Side-chain choices in a minibinder for dethiobiotin synthetase

A proline in a loop of cyanobacterial dethiobiotin synthetase is the landmark of this site. A 64-residue minibinder gathers side chains from two helices around it, and its second helix continues across the neighbouring helices of the target. All structures and outcomes here come from computation, not from experiment.

Target sequence: MDYKTACEFAIAQGLPTGENPDAFLLRLQAGEPPVPGQVTSLLLALSIIAEQSQEQQLLERHLVCALHRLAMESRQAFVQHKQSGLIWPPLLDQDLTRIAIAVGKIFAPQQAIALRPGQ

Starting binder sequence: SFEEFLKKLTDHELRSAAGHYRFFIKAMAANGAEEDEELKRPRNAAKRNLRAVRKELRRRAAAQ

Predicted starting complex, target first:
């Protein structure tokens, strides 16, 4: 998978412009767990972006927005629904941490620090 | 179980899941999963999961 495809995938999951109700962020905001394979595909796309963006000095703005939403808004949705009594899949908490770390590697330590405010 | 969980999904969600497993399998193959045990195991797990999703879709089609 190339860098452009990985970026388009991440944008589709974190900055849905539309009418894809199965986008990762939209599902979590609705209190629905990711579909099978969705987290695995997202983590793979994020790892490709992190690996190949080391040689790039600029990130496209829509990608930046999507990555921020995937790291921050997905965690917010998880926490809000859990506080309301929703039972999430057992590994989703750990997966959200892995997503946040992967996004931090793409950006800079500032995003990784922002994902640890409760420490 | 995974098969029991799949029965609770809509046809659209099952097709979305199949798409994610195909995406993952294709990417692992492009990164040399046949020669790397660290890539081969998760690729094979995704292949098993994809077969389970396809089996459930076929079961529903046969019931119509």

Every edit is made in the binder. Each variant is built from, and compared with, the current lead, meaning the best design so far.

Does changing serine 16 to valine do anything to binding at all? Yes, it is predicted to weaken it. Binder Ser16, on the second helix, only grazes the target's Asp22 and Val35. The variant has no reliable modelled placement, but a branched, nonpolar group may sit poorly beside the charged aspartate.

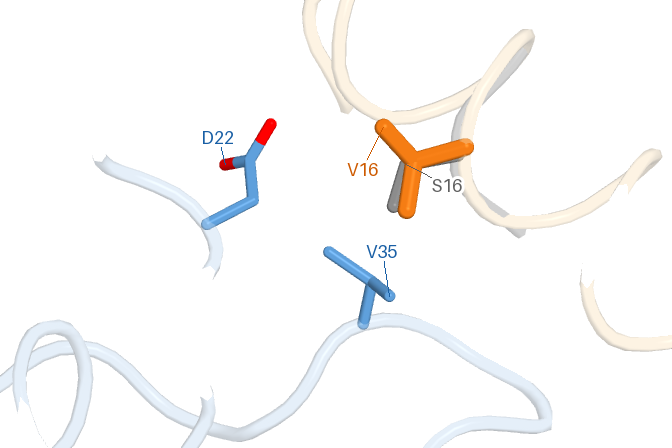
Serine 16 to valine, overlaid on the earlier pose near target Asp22 and Val35, with the old side chain gray, the new one orange and target residues blue. Each close-up shows one of several predicted models, with close polar atoms joined by dashes; the description keeps to bonds found in a majority of the models.

Does pairing leucine 9 to isoleucine with phenylalanine 23 to isoleucine help or hurt? It hurts predicted binding. In the current lead, Leu9 in the binder's loop rests on target Pro36, while binder Phe23 lies against target Met1, Phe9 and Ser41. The new contacts are uncertain, and this pair alone cannot show which edit is responsible.

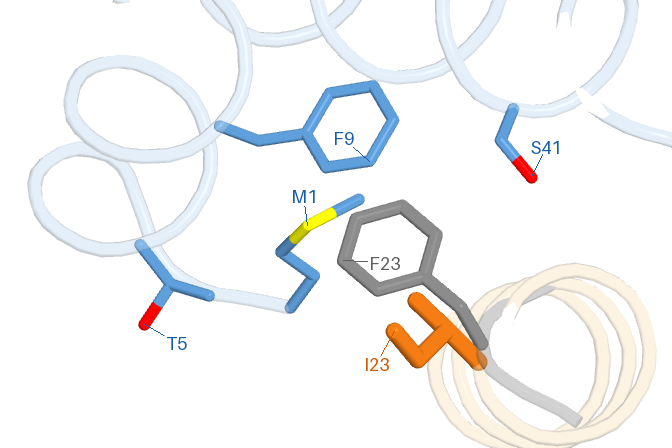
Phenylalanine 23 to isoleucine, overlaid on the earlier pose near target Met1, Thr5, Phe9 and Ser41.

Does phenylalanine 23 to isoleucine alone enhance affinity over the current lead? No, predicted affinity is greatly diminished, and no dependable bound arrangement emerges. Isoleucine is still hydrophobic, but it probably cannot replace the broad, flat ring that meets the target's Phe9 and its neighbours.

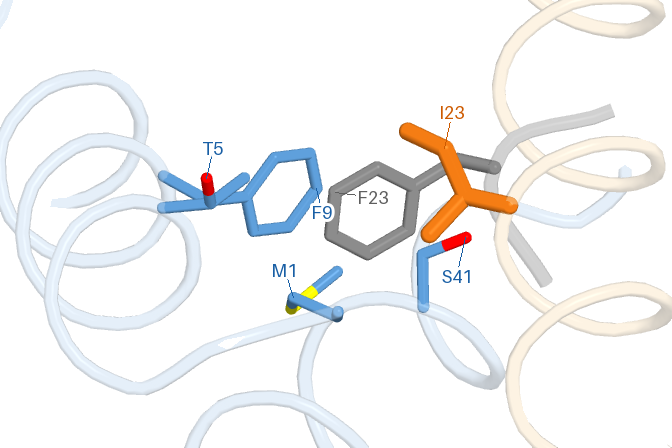
Phenylalanine 23 to isoleucine beside target Met1, Thr5, Phe9 and Ser41.

Is the histidine 20 to serine variant better, worse or the same for binding? Worse, by prediction. Binder His20 touches target Phe9, Gly37, Gln38 and Ser41, with a backbone hydrogen bond to that serine. The variant cannot be placed with confidence, but its short side chain plausibly leaves much of this space unfilled.

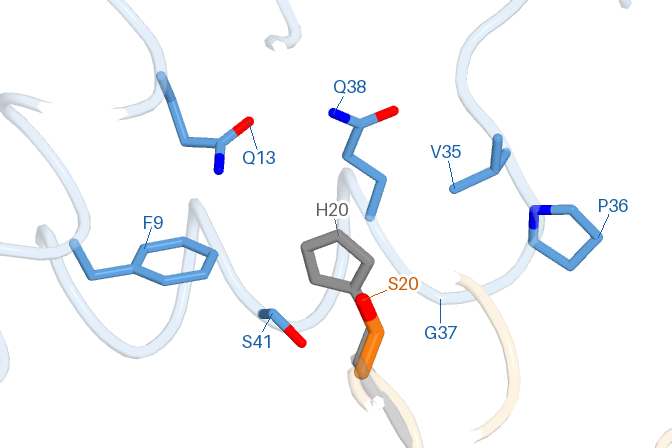
Histidine 20 to serine, overlaid on the earlier pose near target Phe9, Gly37, Gln38 and Ser41.

Does alanine 27 to methionine improve binding, or is it a liability? It improves predicted binding. Binder Ala27 touches target Met1 and Leu44, whereas the methionine meets Leu44 and Ile48. Its long, flexible side chain probably covers this hydrophobic helix face better. Although binder His20 stops packing against target Ser41 and binder Phe23 leaves target Met1, the variant becomes the current lead.

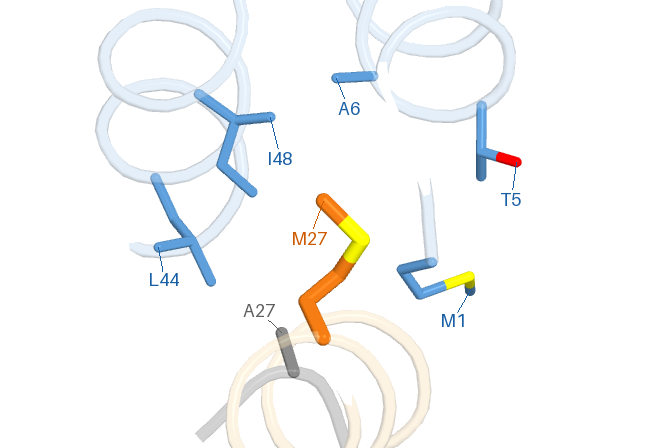
Alanine 27 to methionine beside target Met1, Leu44 and Ile48.

Do serine 16 to alanine and phenylalanine 24 to tryptophan together make the binder bind better? No, it is expected to bind far worse. In the current lead, Ser16 touches target Asp22, and Phe24 lies on target Thr40 and Leu44. The larger ring may crowd that helix, or the lost hydroxyl may matter, but the variant yields no trustworthy structure and the edits are not separated.

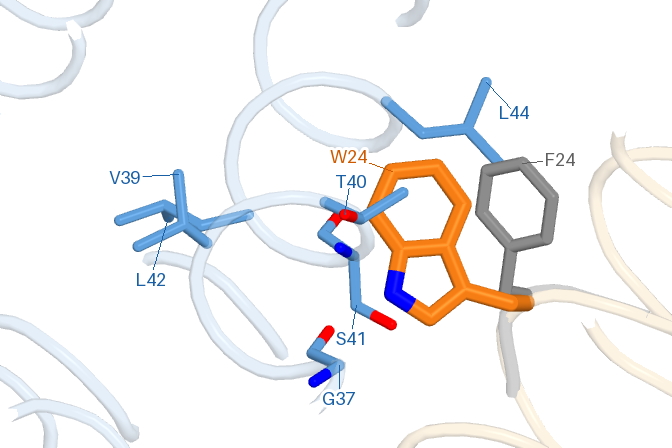
Phenylalanine 24 to tryptophan, overlaid on the earlier pose near target Thr40, Ser41 and Leu44.

Does leucine 9 to isoleucine by itself do anything to binding? Yes, it sharply weakens predicted binding. Binder Leu9 leans on target Pro36, and where the isoleucine would sit is unclear. Branching next to the backbone may disturb the binder's loop. The contacts do not explain why the two isoleucine edits cost less together, in the starting design, than either does singly.

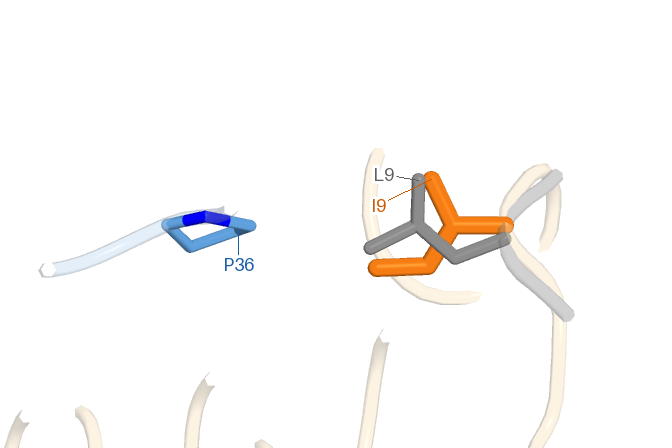
Leucine 9 to isoleucine beside target Pro36.

Does histidine 20 to asparagine help or hurt? It helps predicted binding greatly. Binder Asn20 gives up the histidine's contact with target Phe9, keeps Gly37, Gln38 and the backbone hydrogen bond to Ser41, and adds a hydrogen bond to the backbone of Pro36. Binder Phe23 also gains contact with target Ala6. A compact amide seems well matched to the target loop's available backbone. This variant, which retains Met27, becomes the current lead.

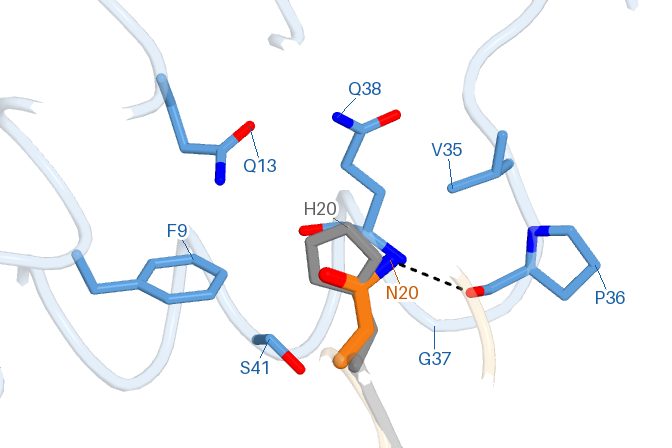
Histidine 20 to asparagine beside target Phe9, Pro36, Gly37, Gln38 and Ser41.

Does the alanine 17 to methionine variant show enhanced affinity? No, its computed affinity is much diminished. Binder Ala17 sets its methyl group directly against target Pro36. The variant finds no convincing fit, perhaps because a long side chain has no room where the helix approaches the loop so closely.

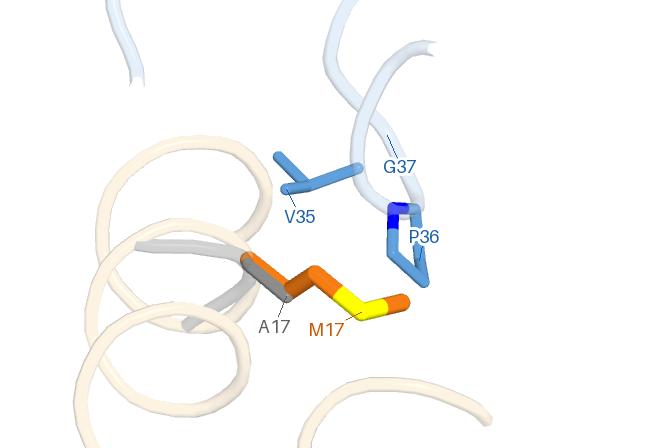
Alanine 17 to methionine, overlaid on the earlier pose near target Val35, Pro36 and Gly37.

Is asparagine 20 to serine better, worse or the same as the current lead? Far worse for predicted binding. Binder Ser20 keeps target Gly37 and the backbone hydrogen bond to Ser41, but loses Gln38 and the hydrogen bond to Pro36. Polarity alone seems insufficient without the amide's reach.

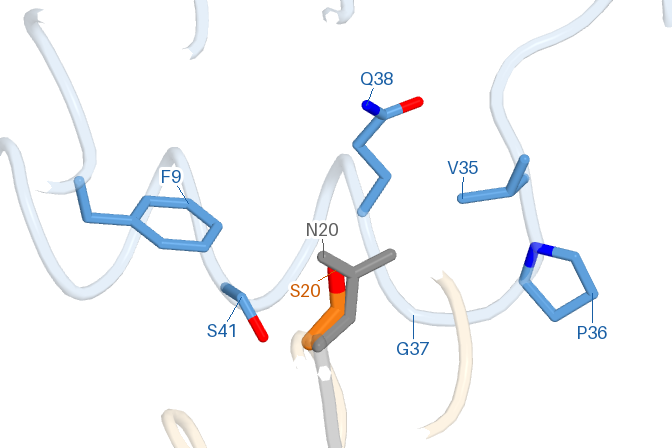
Asparagine 20 to serine beside target Pro36, Gly37, Gln38 and Ser41.

Does alanine 17 to serine improve binding, or is it a liability? Neither, as it is predicted to be about neutral. Binder Ser17 still touches target Pro36 and now hydrogen-bonds to its backbone, while binder Asn20 loses its own bond there. One bond apparently replaces the other, and the current lead keeps Ala17.

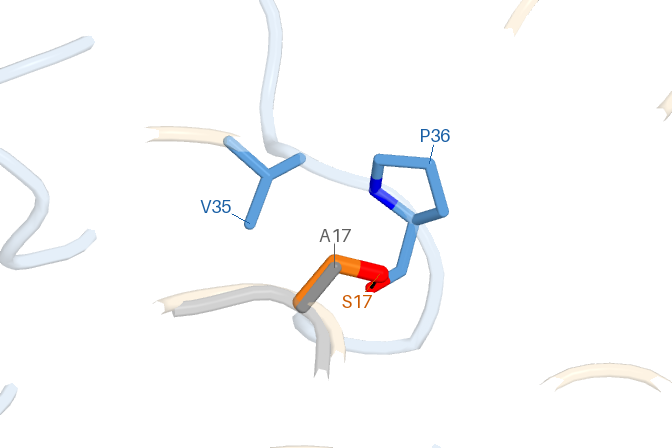
Alanine 17 to serine beside target Val35 and Pro36.

Do alanine 17 to tyrosine and phenylalanine 24 to leucine make the binder bind better? No, modelled binding is far worse, and the new contacts cannot be assigned. Tyrosine may be too bulky for the alanine's place against target Pro36, while leucine may cover target Thr40 and Leu44 less well than the ring does. Either or both could be responsible.

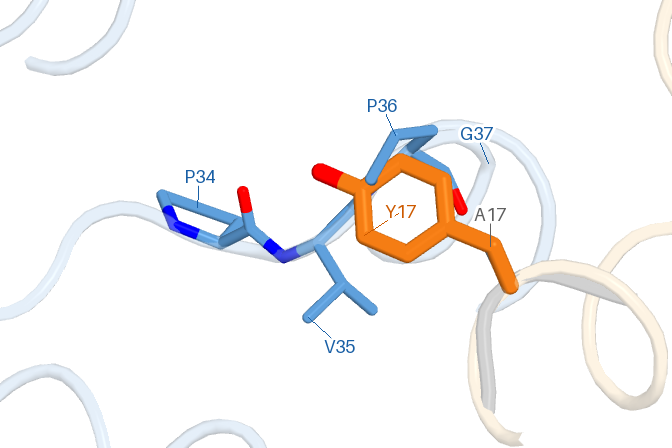
Alanine 17 to tyrosine, overlaid on the earlier pose near target Pro34, Val35, Pro36 and Gly37.

Does tyrosine 21 to glutamate affect binding at all? Yes, it is predicted to weaken it severely. Binder Tyr21 lies over target Pro36 and Gly37 and hydrogen-bonds to the glycine's backbone. The variant's position is unresolved, but aromatic rings generally pair well with proline, and a flexible, charged side chain is probably a poor substitute.

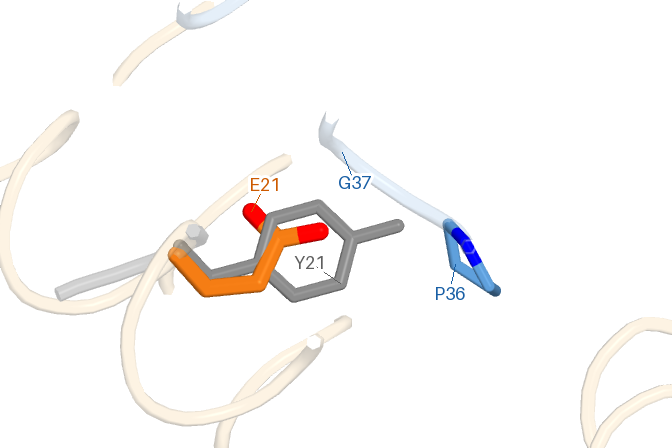
Tyrosine 21 to glutamate, overlaid on the earlier pose near target Pro36 and Gly37.

Does phenylalanine 23 to tyrosine help or hurt? It hurts predicted binding badly. Binder Phe23 nestles among target Thr5, Ala6, Phe9, Ser41 and Ala45, and tyrosine keeps all but Ala6. The added hydroxyl may be hard to accommodate or costly to bury. Together with the isoleucine result, this suggests a pocket suited to an unadorned ring.

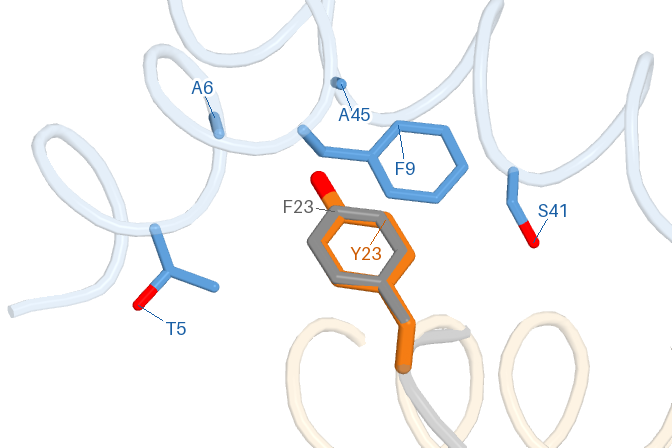
Phenylalanine 23 to tyrosine beside target Thr5, Ala6, Phe9, Ser41 and Ala45.

Does asparagine 20 to leucine enhance affinity over the current lead? No, expected affinity falls steeply, with no credible bound structure. Leucine is roughly the shape of asparagine, but its side chain cannot hydrogen-bond to the backbone of target Pro36, so the position appears to need polarity as well as fit.

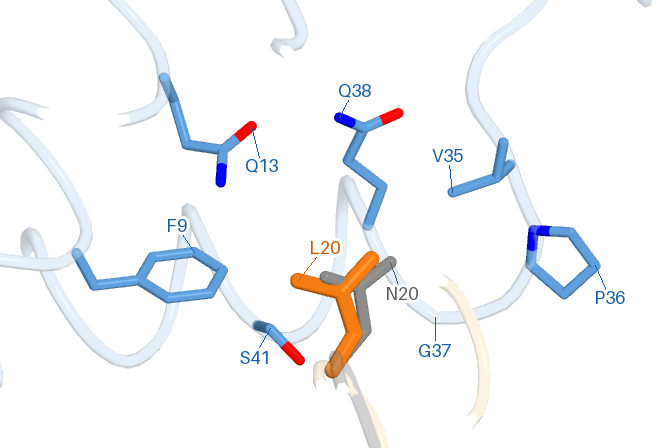
Asparagine 20 to leucine, overlaid on the earlier pose near target Pro36, Gly37, Gln38 and Ser41.

Is leucine 6 to histidine with methionine 28 to glutamate better, worse or the same? Far worse in computed binding. Binder Leu6 only brushes target Pro36, and histidine there makes no lasting contact. Binder Glu28 still meets target Leu44, but puts a charge against a hydrophobic side chain. Elsewhere, binder Phe2 loses target Pro36, and binder Tyr21 loses its hydrogen bond to target Gly37. Neither edit can be singled out.

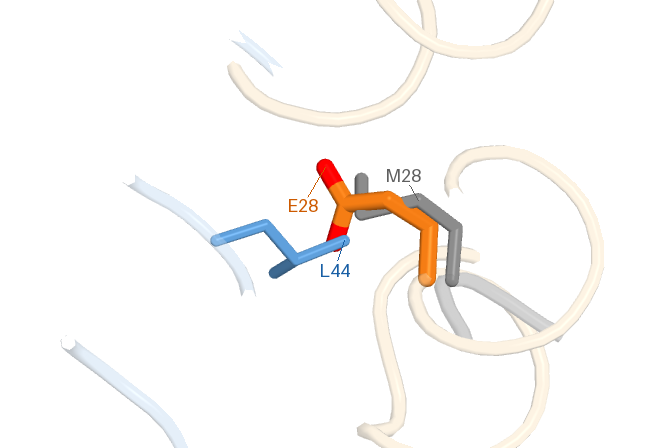
Methionine 28 to glutamate beside target Leu44.

Does methionine 28 to phenylalanine improve binding, or is it a liability? It is a predicted liability. Both side chains touch target Leu44, so the contacts do not explain the difference. Flexible methionine may simply adapt to that surface better than a rigid ring.

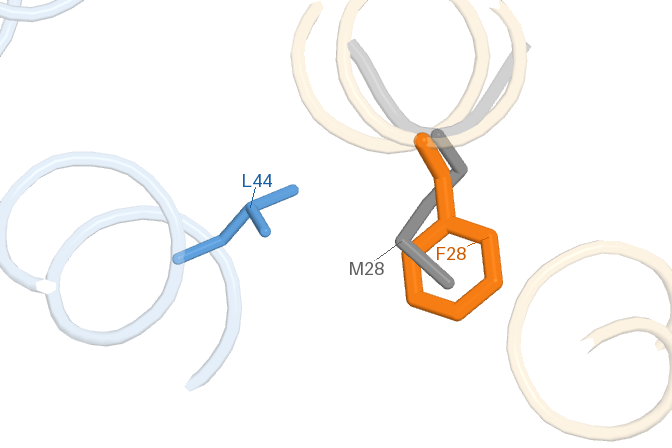
Methionine 28 to phenylalanine beside target Leu44.

Does tyrosine 21 to isoleucine make the binder bind better? No, it is predicted to bind far worse. The binder shifts, and its Ile21 meets target Met72 instead of Pro36 and Gly37. Binder Asn20 loses its hydrogen bond to target Pro36, and binder Phe23 loses target Ala6. With both glutamate and isoleucine faring poorly, the tyrosine likely helps hold the whole binder in register.

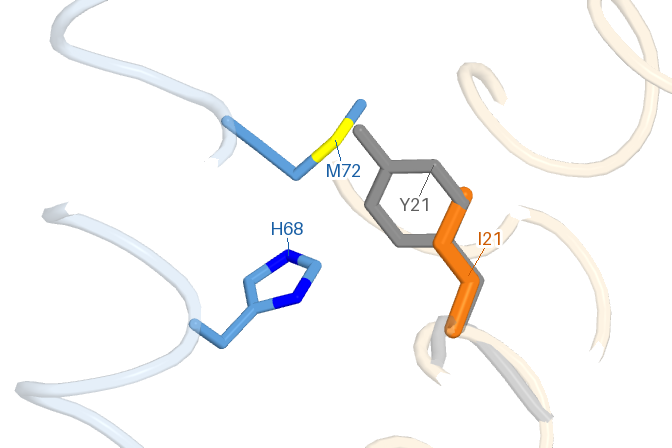
Tyrosine 21 to isoleucine near target His68 and Met72, with the old binder overlaid on the new pose.

Do phenylalanine 5 to tyrosine and asparagine 31 to methionine do anything to binding? Yes, together they strengthen predicted binding. On the binder's first helix, Tyr5 rests on target Pro36 as the phenylalanine does. Binder Asn31 only skims target Asp2 and Ile48, whereas Met31 settles against Ile48. That may extend the hydrophobic contact, although neither edit is tested alone. Both are carried forward.

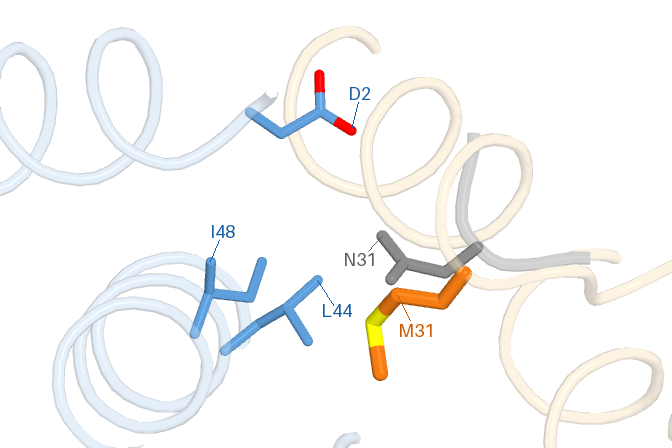
Asparagine 31 to methionine beside target Asp2, Leu44 and Ile48.

This variant is the best overall. It differs from the start by Tyr5, Asn20, Met27 and Met31, has a confidently modelled interface, and is predicted to bind far better than the starting design.

Final binder sequence: SFEEYLKKLTDHELRSAAGNYRFFIKMMAAMGAEEDEELKRPRNAAKRNLRAVRKELRRRAAAQ

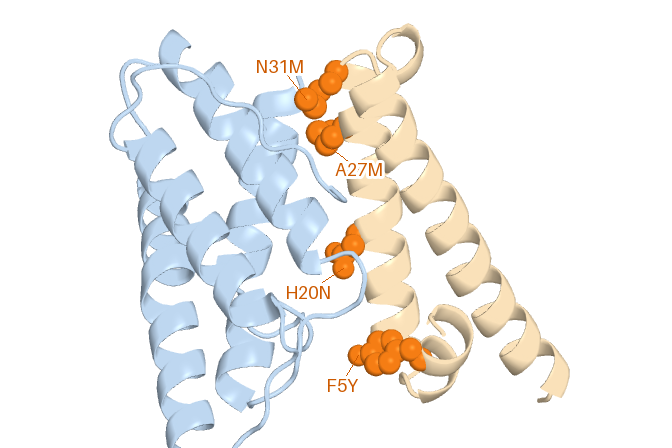
The final complex, with the target pale blue, the binder pale orange and the side chains that differ from the start as orange spheres.

So what does this target want from a binder? Around the target's Pro36 and Gly37, the predictions favor close packing combined with hydrogen bonds to the backbone. On the binder, that means leucine at 9, a small alanine or serine at 17, asparagine at 20 and tyrosine at 21, with aromatic rings at 2 and 5 also touching the proline. Nearby, binder His12 hydrogen-bonds to target Asp22 and binder Glu13 forms a salt bridge with target Arg27, though no variant tests either.

Along the target's helices, the predictions favor hydrophobic side chains: binder Phe23 in the pocket beside target Phe9, binder Phe24 over target Thr40 and Leu44, and flexible methionines at binder positions 27, 28 and 31 along target Leu44 and Ile48. The evidence for positions 24 and 31 comes only from paired edits. In the binder, the predictions argue against isoleucine at 9, valine at 16, bulk at 17, serine or leucine at 20, loss of the tyrosine at 21, isoleucine or tyrosine at 23, and phenylalanine or possibly a charge at 28.